Substitutions in a minibinder against an actinomycete histidine kinase

The target is a histidine kinase from Actinomycetes, possibly a single domain of it: MTTARDIMTADATCVSGSETVLEAAKKMASKSVGALPICGEDGKLQGMLTDRDIVVKVLAEGKDPRALHASELAQGEAVTIGADDDAEEIMRTMSNHKVRRLPVIDGHKLVGIVAQADVAKALPNPDSGELLEALSYD

The starting minibinder is: SHKEEWEELKESAKEFVKALKERGIDYDSPYELYNERILKIEKRLMTRFFEYIEKVEEEEEEENQ

This is the structural model for those sequences.
């Protein structure tokens, strides 16, 4: 049984919700990534910061990345997956919440990120179509 | 100056988002993942943003010297 732990990118780097967007963007640039998880002061995951969030919510709105904090870009409740949850649970969670990436939690700690592509690569051939169908419908 | 580059970058991002709205493309659409033209524009804007951040860092280092 393939789990999130088996297929995730095991990088627990997080931006603090109190970091500015500028500081968070420096971290994204340093790691050459288009997304980083946002964590609160208590270590709880608040959401994800993506390059599209920066384009749409910061640049296009004419906001100052030195004056905005990463927590201001977080969306409501964090949606996560457990490190020992299997690929079917990952697909169901992505479909139900209409997300293409999930932070992976082991106990109370962020341990990695799983993306839709990771799940697709890990599945036997025939069942990948069900995930794609679910994500194709709004 | 990097100030002018910053203003131009913001205007470019506004035009991009306006173009998305005019085409009925929203942020949560699964079709966004498969649109190479949109992804290339986003990547170009982010590259310019990262370059701006590097210039800001260089100026901060010069001020501290």
């Amino acid at each position: 049984m393939t789990t999130a732990r088996d297929i995730m990118t095991a990088d627990a780097t997080c931006v603090s919700g109190s970091e500015t967007v500028l500081e968070a963007a420096k971290k994204m640039a340093s790691k050459s990534v288009g997304a980083l998880p946002i964590c609160g002061e208590d270590g709880k995951l608040q959401g994800m910061l993506t390059d599209r969030d920066i384009v749409v919510k910061v640049l296009a709105e004419g906001k100052d990345p030195r004056a905005l904090h990463a927590s201001e870009l977080a969306q409501g409740e964090a949606v996560t997956i457990g490190a020992d949850d299997d690929a079917e649970e990952i697909m169901r969670t992505m479909s139900n919440h209409k997300v293409r990436r999930l932070p992976v939690i082991d106990g109370h700690k962020l341990v990695g990120i799983v993306a839709q592509a990771d799940v697709a690569k890990a599945l036997p051939n025939p069942d990948s179509g069900e995930l794609l169908e679910a994500l194709s419908y709004d | 100056s990097h100030k002018e580059e910053w203003e131009e970058l913001k205007e470019s991002a506004k035009e991009f988002v306006k173009a998305l709205k005019e085409r009925g493309i929203d942020y949560d659409s699964p079709y966004e993942l498969y649109n190479e033209r949109i992804l290339k524009i986003e990547k170009r804007l982010m590259t310019r943003f990262f370059e701006y951040i590097e210039k800001v860092e260089e100026e901060e280092e010069e001020e501290n010297q």

Every structure and binding outcome here comes from computation rather than experiment.

All told, the L9V+F49H+E57D variant is predicted to bind the target far more weakly than the starting design, and no reliable pose emerges. Binder F49 normally lies against target A25, I54, L59 and P65, a nonpolar patch that probably suits histidine poorly. The other substitutions shorten side chains that reach target L59 and K26, so the blame cannot be assigned.

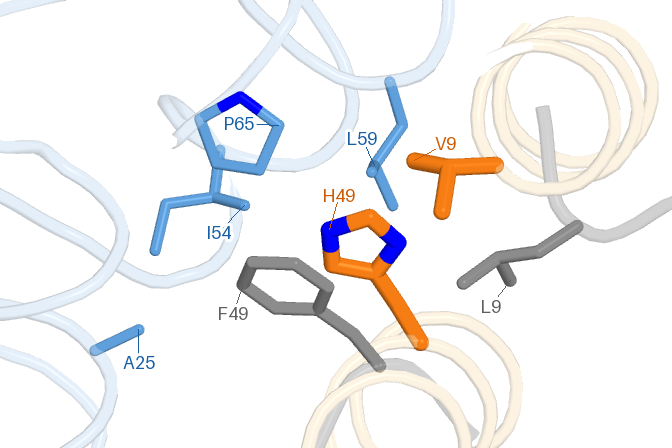
F49H and L9V laid onto the earlier pose near target A25, I54, L59 and P65, with old side chains gray, new ones orange and target residues blue. Throughout, dashed lines are the polar contacts of just the one model drawn; a bond that most other predictions lack is treated as absent in the text.

After K10Y+F16I+Y27Q, the binder is expected to bind much more loosely and cannot be placed with confidence. In the parent sequence, K10 touches target G62, F16 covers target V55, and Y27 rests on target R52 and V56. Removing two aromatic rings may strip away too much nonpolar contact.

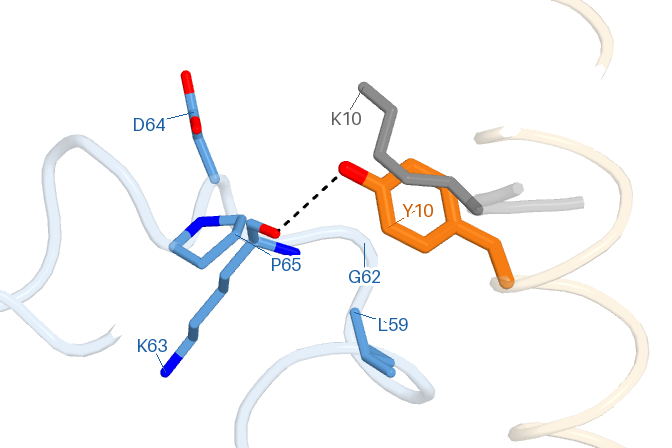
K10Y beside target L59, G62 and P65.

The K10D+Y27M+E57M mutant should, by prediction, bind far less avidly than the parent sequence, again without a dependable pose. Methionine cannot keep the salt bridge from binder E57 to target K26. That is one plausible cost, alongside the charge reversal next to target G62 and the missing ring at target R52 and V56.

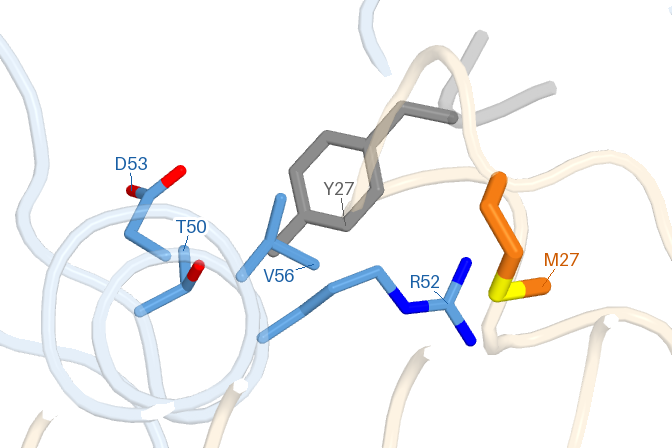
Y27M laid onto the earlier pose near target R52 and V56.

The L33M+F49Y+E57K variant is predicted to leave the binder much less able to bind, with its placement uncertain. Binder L33 had touched target R100. Tyrosine brings a hydroxyl to the nonpolar site of F49, and lysine puts a positive charge where E57 paired with target K26; either could be unfavorable.

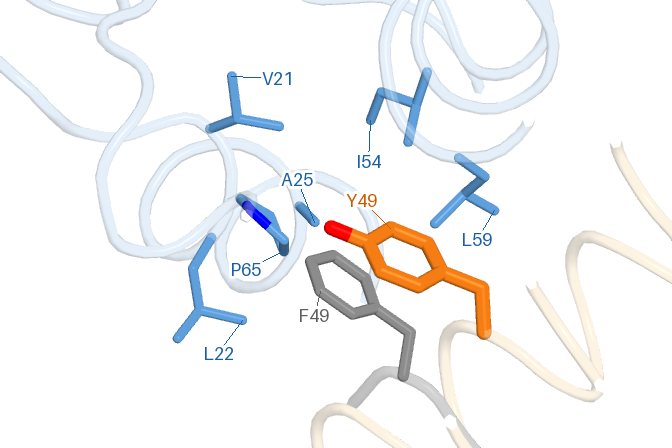
F49Y among target A25, I54, L59 and P65.

Overall, F49S+E57R is computed to bind far more weakly, and yields no trustworthy complex. Serine is too small to replace the ring against target I54 and L59, while arginine would be expected to repel target K26. The two effects cannot be separated.

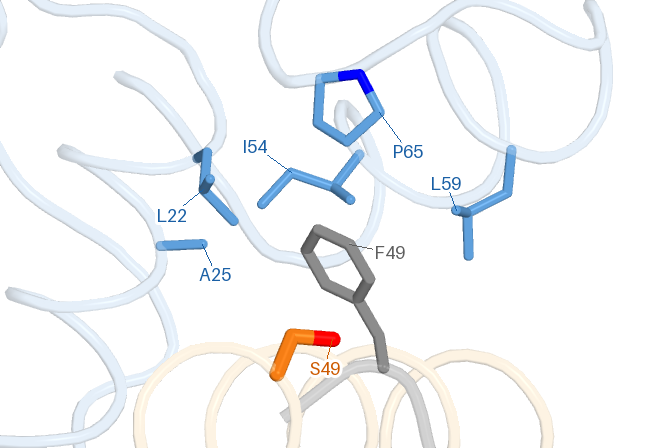
F49S laid onto the earlier pose near target A25, I54, L59 and P65.

With L9V+Y27H+L45F+F49Y, predicted binding is again much looser and the pose unresolved. Binder E57 is intact this time, so losing its salt bridge cannot explain every setback. The substitutions all alter contacts along target I54, V55, V56 and L59, where the size and polarity of a side chain may both matter.

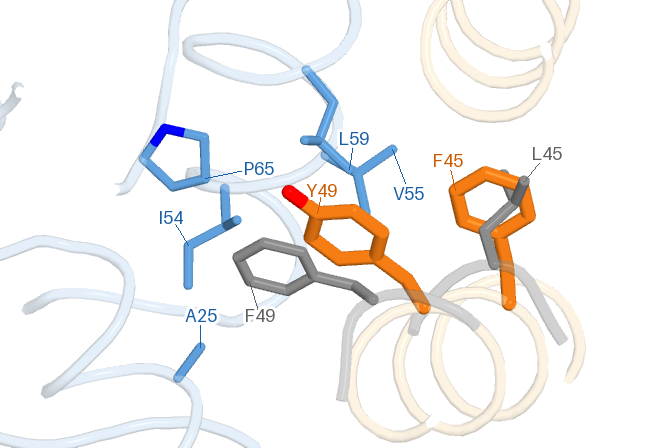
F49Y and L45F near target I54, V55 and L59.

The W6E+Y31T+V56E mutant is expected to bind far less avidly than the parent sequence, and finds no convincing pose. Binder Y31 had no regular partner and binder V56 only grazed target R66. W6, however, covered target L59 and P65, which makes exchanging its ring for a carboxylate the likeliest cause.

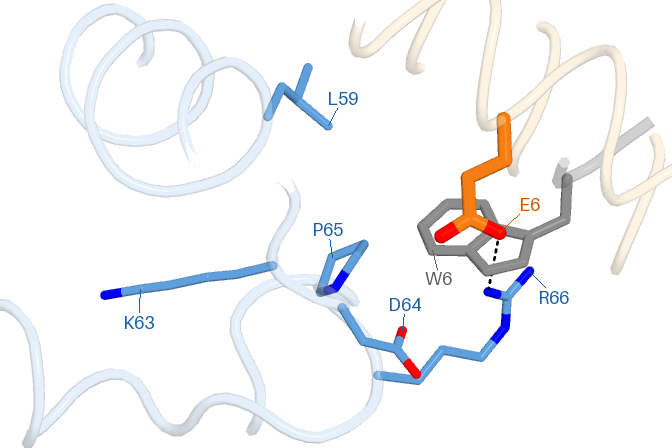
W6E near target L59, P65 and R66.

The Y27P+E60A variant is predicted to leave the binder about as able to bind as before. Proline only brushes target R52 and V56, and alanine gives up the salt bridges to target K26 and R66. Neither the tyrosine nor those bridges appear essential. The starting design remains the parent sequence.

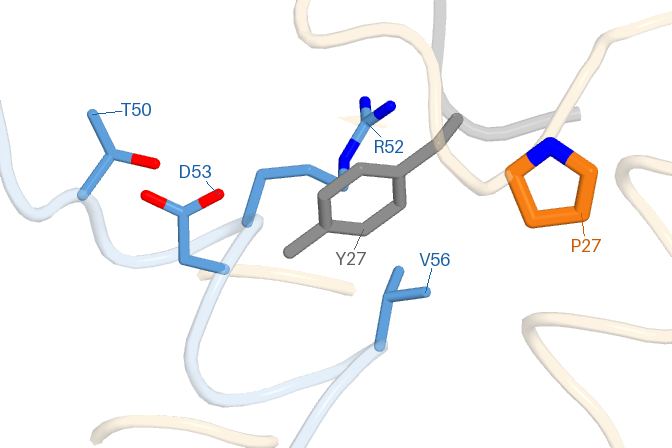
Y27P beside target R52 and V56.

Taken together, Y27P+D28Y+Y31E+L45I is computed to bind the target more strongly, and becomes the parent sequence. The pose shifts, and the binder's loop engages more fully. Where D28 had no steady partner, Y28 lies against target V56 and K57 and hydrogen-bonds to target E61. Binder D26, P27 and E31 form hydrogen bonds involving backbone atoms with target R52, and binder E32 pairs backbone to backbone with target K98. I45 keeps the contact with target V55.

These gains seem to outweigh losing the contact of binder L9 with target L59 and the salt bridge of binder E42 with target R52. Y28 is an appealing explanation, since its ring and hydroxyl both find partners, but no design isolates it.

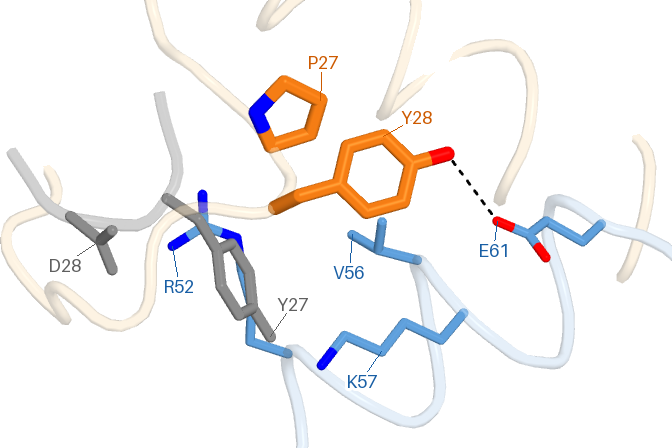
Y27P and D28Y near target R52, V56, K57 and E61, with the old binder laid onto the new pose.

After E36P+F50Y, the binder is expected to bind much as before, and the parent sequence stays. Binder position 36 makes no lasting target contact with either residue. Y50 keeps the contacts of phenylalanine with target A25 and A29 but not M28, apparently at little cost.

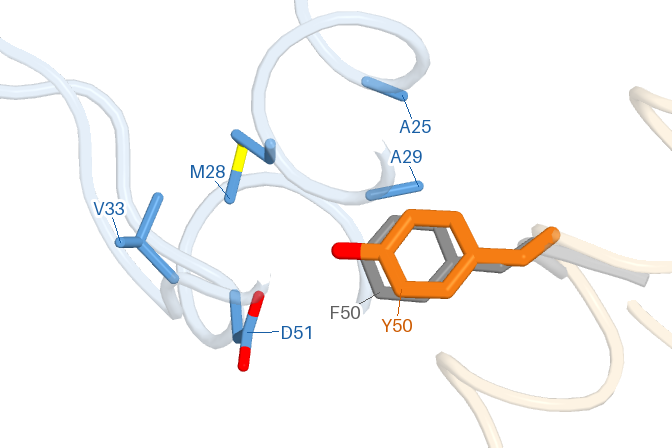
F50Y beside target A25, M28 and A29.

The A13M+E57D mutant is predicted to bind far less avidly than the parent sequence, with no credible pose. Binder A13 sits against target V55, L59 and A60, probably with little room for methionine. Aspartate keeps the charge of E57 but may fall short of target K26.

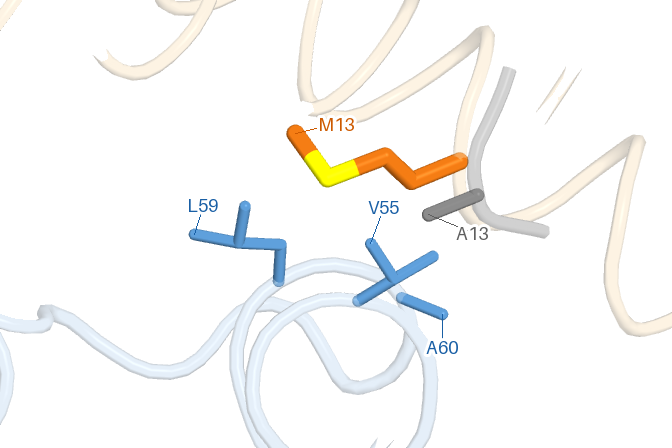
A13M against target V55, L59 and A60.

The S29D+Y34M variant is modelled as less able to bind. D29 loses the faint contacts that serine had with the target, and position 34 moves from target R52 to Q116. As the pose shifts, binder Y28 trades its hydrogen bond with target E61 for one with D53, while binder D26 lets go of target R52 and binder A13 of target V55. The new arrangement seems a poorer fit.

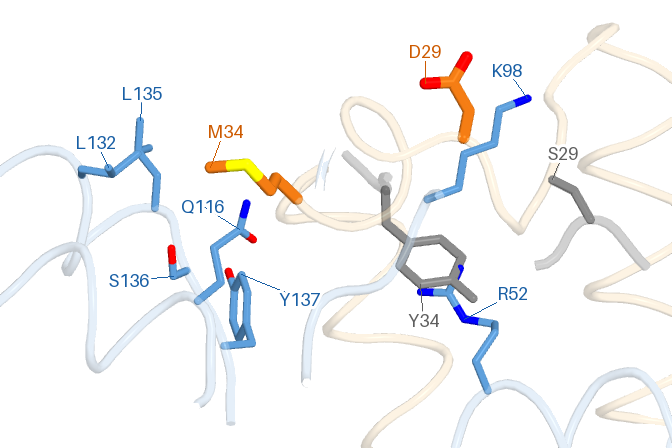
Y34M and S29D near target R52, K98 and Q116.

On balance, L33I+Y34E+F50Y is predicted to bind no differently, and is not carried forward. Binder position 33 exchanges target K98 and L135 for R52, while position 34 leaves R52 and only skims target R100. Y50 again rests on target A25 and A29. Contacts are redistributed with no evident net gain.

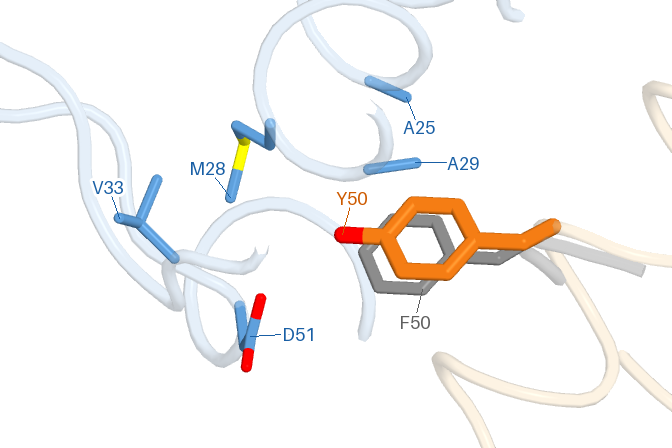
F50Y near target A25, M28 and A29.

After V17N+E42D, the binder is expected to bind far more loosely, and it adopts a different pose. Asparagine loses the nonpolar contact that binder V17 made with target V56. D42 forms a backbone hydrogen bond with target D51 but, like E42, brings a negative charge toward that acid. The lost hydrophobic contact may matter, though the changed pose limits interpretation.

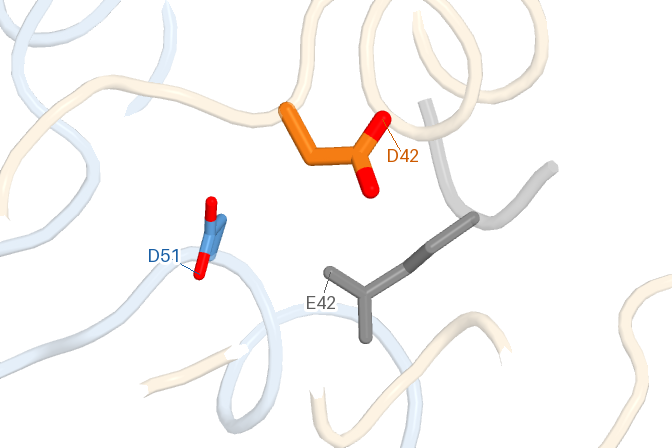
E42D near target D51, with the old binder laid onto the new pose.

The W6F+E42K+F50Y mutant should, by prediction, bind more avidly than the parent sequence, which it now replaces. K42 turns the like-charge encounter with target D51 into a salt bridge. F6 preserves the aromatic cover over target L59 and P65 and adds G62, and binder S29 gains a backbone hydrogen bond with target R52. Since F50Y appeared in two neutral designs, the gain probably comes from the other substitutions, with charge pairing the clearest rationale.

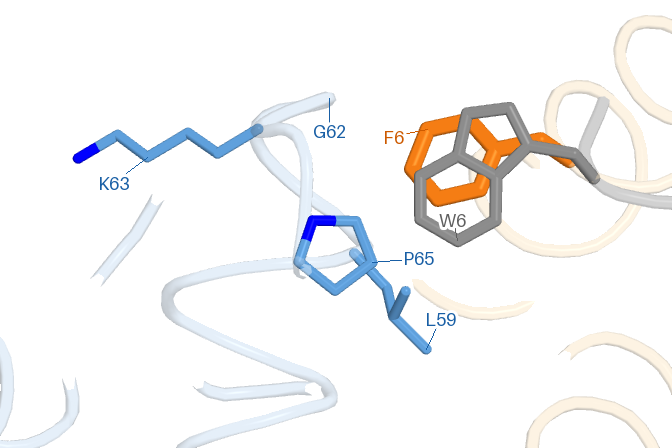
W6F beside target L59, G62 and P65.

The F6Q+I25E+P27D variant is predicted to leave the binder much less able to bind, and its pose is indeterminate. Glutamine removes the ring from target L59 and P65, echoing W6E. The loop also loses the proline that touched target V56 and gains two acids near target R52, so position 6 need not be solely responsible.

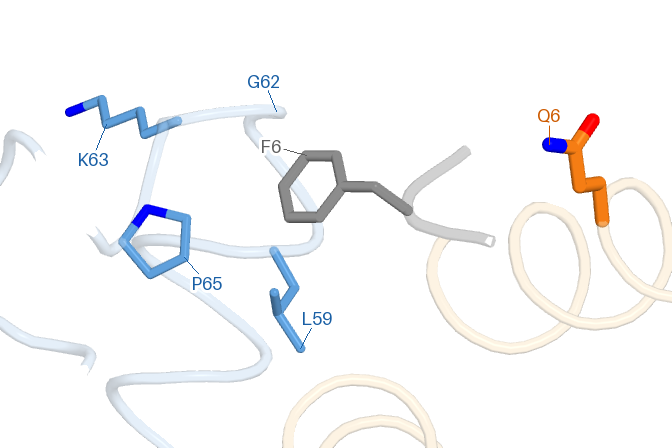
F6Q laid onto the earlier pose near target L59, G62 and P65.

All told, L33D+Y34E is computed to bind more strongly, and becomes the parent sequence. Where leucine simply leaned on target R52, D33 forms a salt bridge with it and a backbone hydrogen bond with target R100, despite lying near the acidic target D51. Binder F16, L20 and S29 also gain contacts with R52. E34 only brushes target R100 and L135 and was present in an earlier neutral design, so D33 is the likelier contributor.

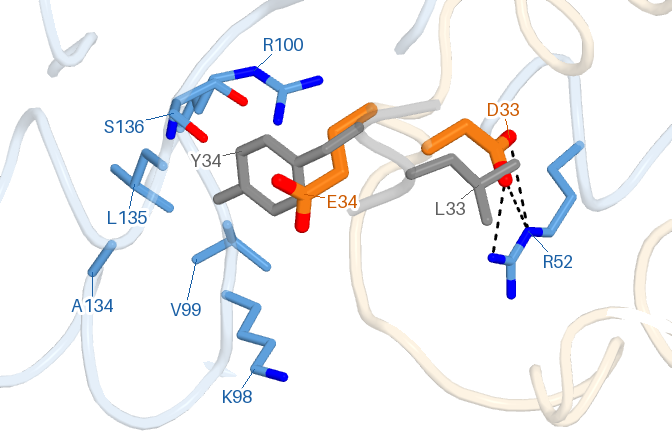
Y34E and L33D near target R52, R100 and L135.

After F16I+D33E+E57P, the binder is expected to bind more loosely, so the parent sequence stands. I16 reaches only target V55, where phenylalanine also covered R52 and V56. E33 keeps its charge but loses the salt bridge to target R52, suggesting that length matters. P57 abandons target K26 and may distort the binder's helix. A new salt bridge from binder E31 to target K98 apparently does not compensate.

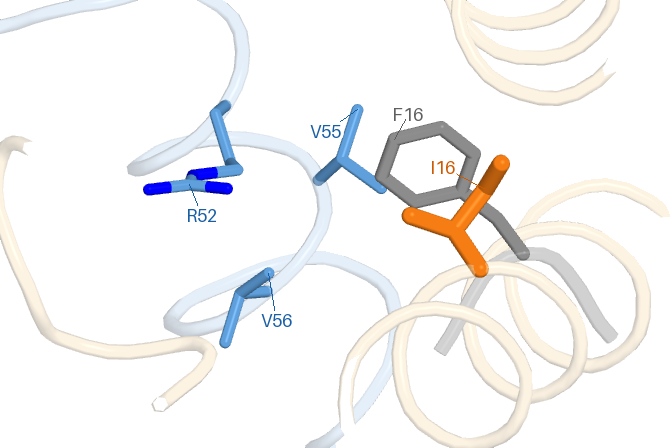
F16I beside target R52, V55 and V56.

The best design overall carries W6F+Y27P+D28Y+Y31E+L33D+Y34E+E42K+L45I+F50Y. It has a confidently modelled interface and is predicted to bind far better than the starting design.

Its sequence is: SHKEEFEELKESAKEFVKALKERGIDPYSPEEDENERILKIKKRIMTRFYEYIEKVEEEEEEENQ

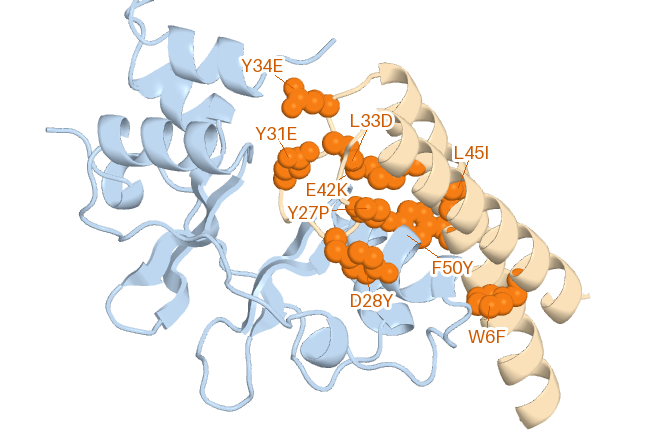
The final complex, with the target pale blue, the binder pale orange and side chains that differ from the start as orange spheres.

The predictions favor nonpolar cover over target A25, I54, V55, V56, L59 and P65. On the binder, that means an aromatic ring at 6, phenylalanine at 16 and 49, a small residue at 13, and hydrophobic side chains at 17, 45, 46 and 53. Position 50 accepts phenylalanine or tyrosine.

Around this core, they favor a loop that engages target R52 and the K98 to R101 segment through binder D26, S29, E32 and D33, with Y28 reaching target V56, K57 and E61. Charges do best in complementary pairs: binder K42 with target D51, binder D33 with target R52, and binder E57 with target K26. The bridges from binder E60 appear dispensable.

The predictions disfavor polar replacements at binder 6, 17 and 49, added bulk at 13, isoleucine at 16, and replacing E57. Because every design changed several residues together, these preferences remain inferences about the individual positions.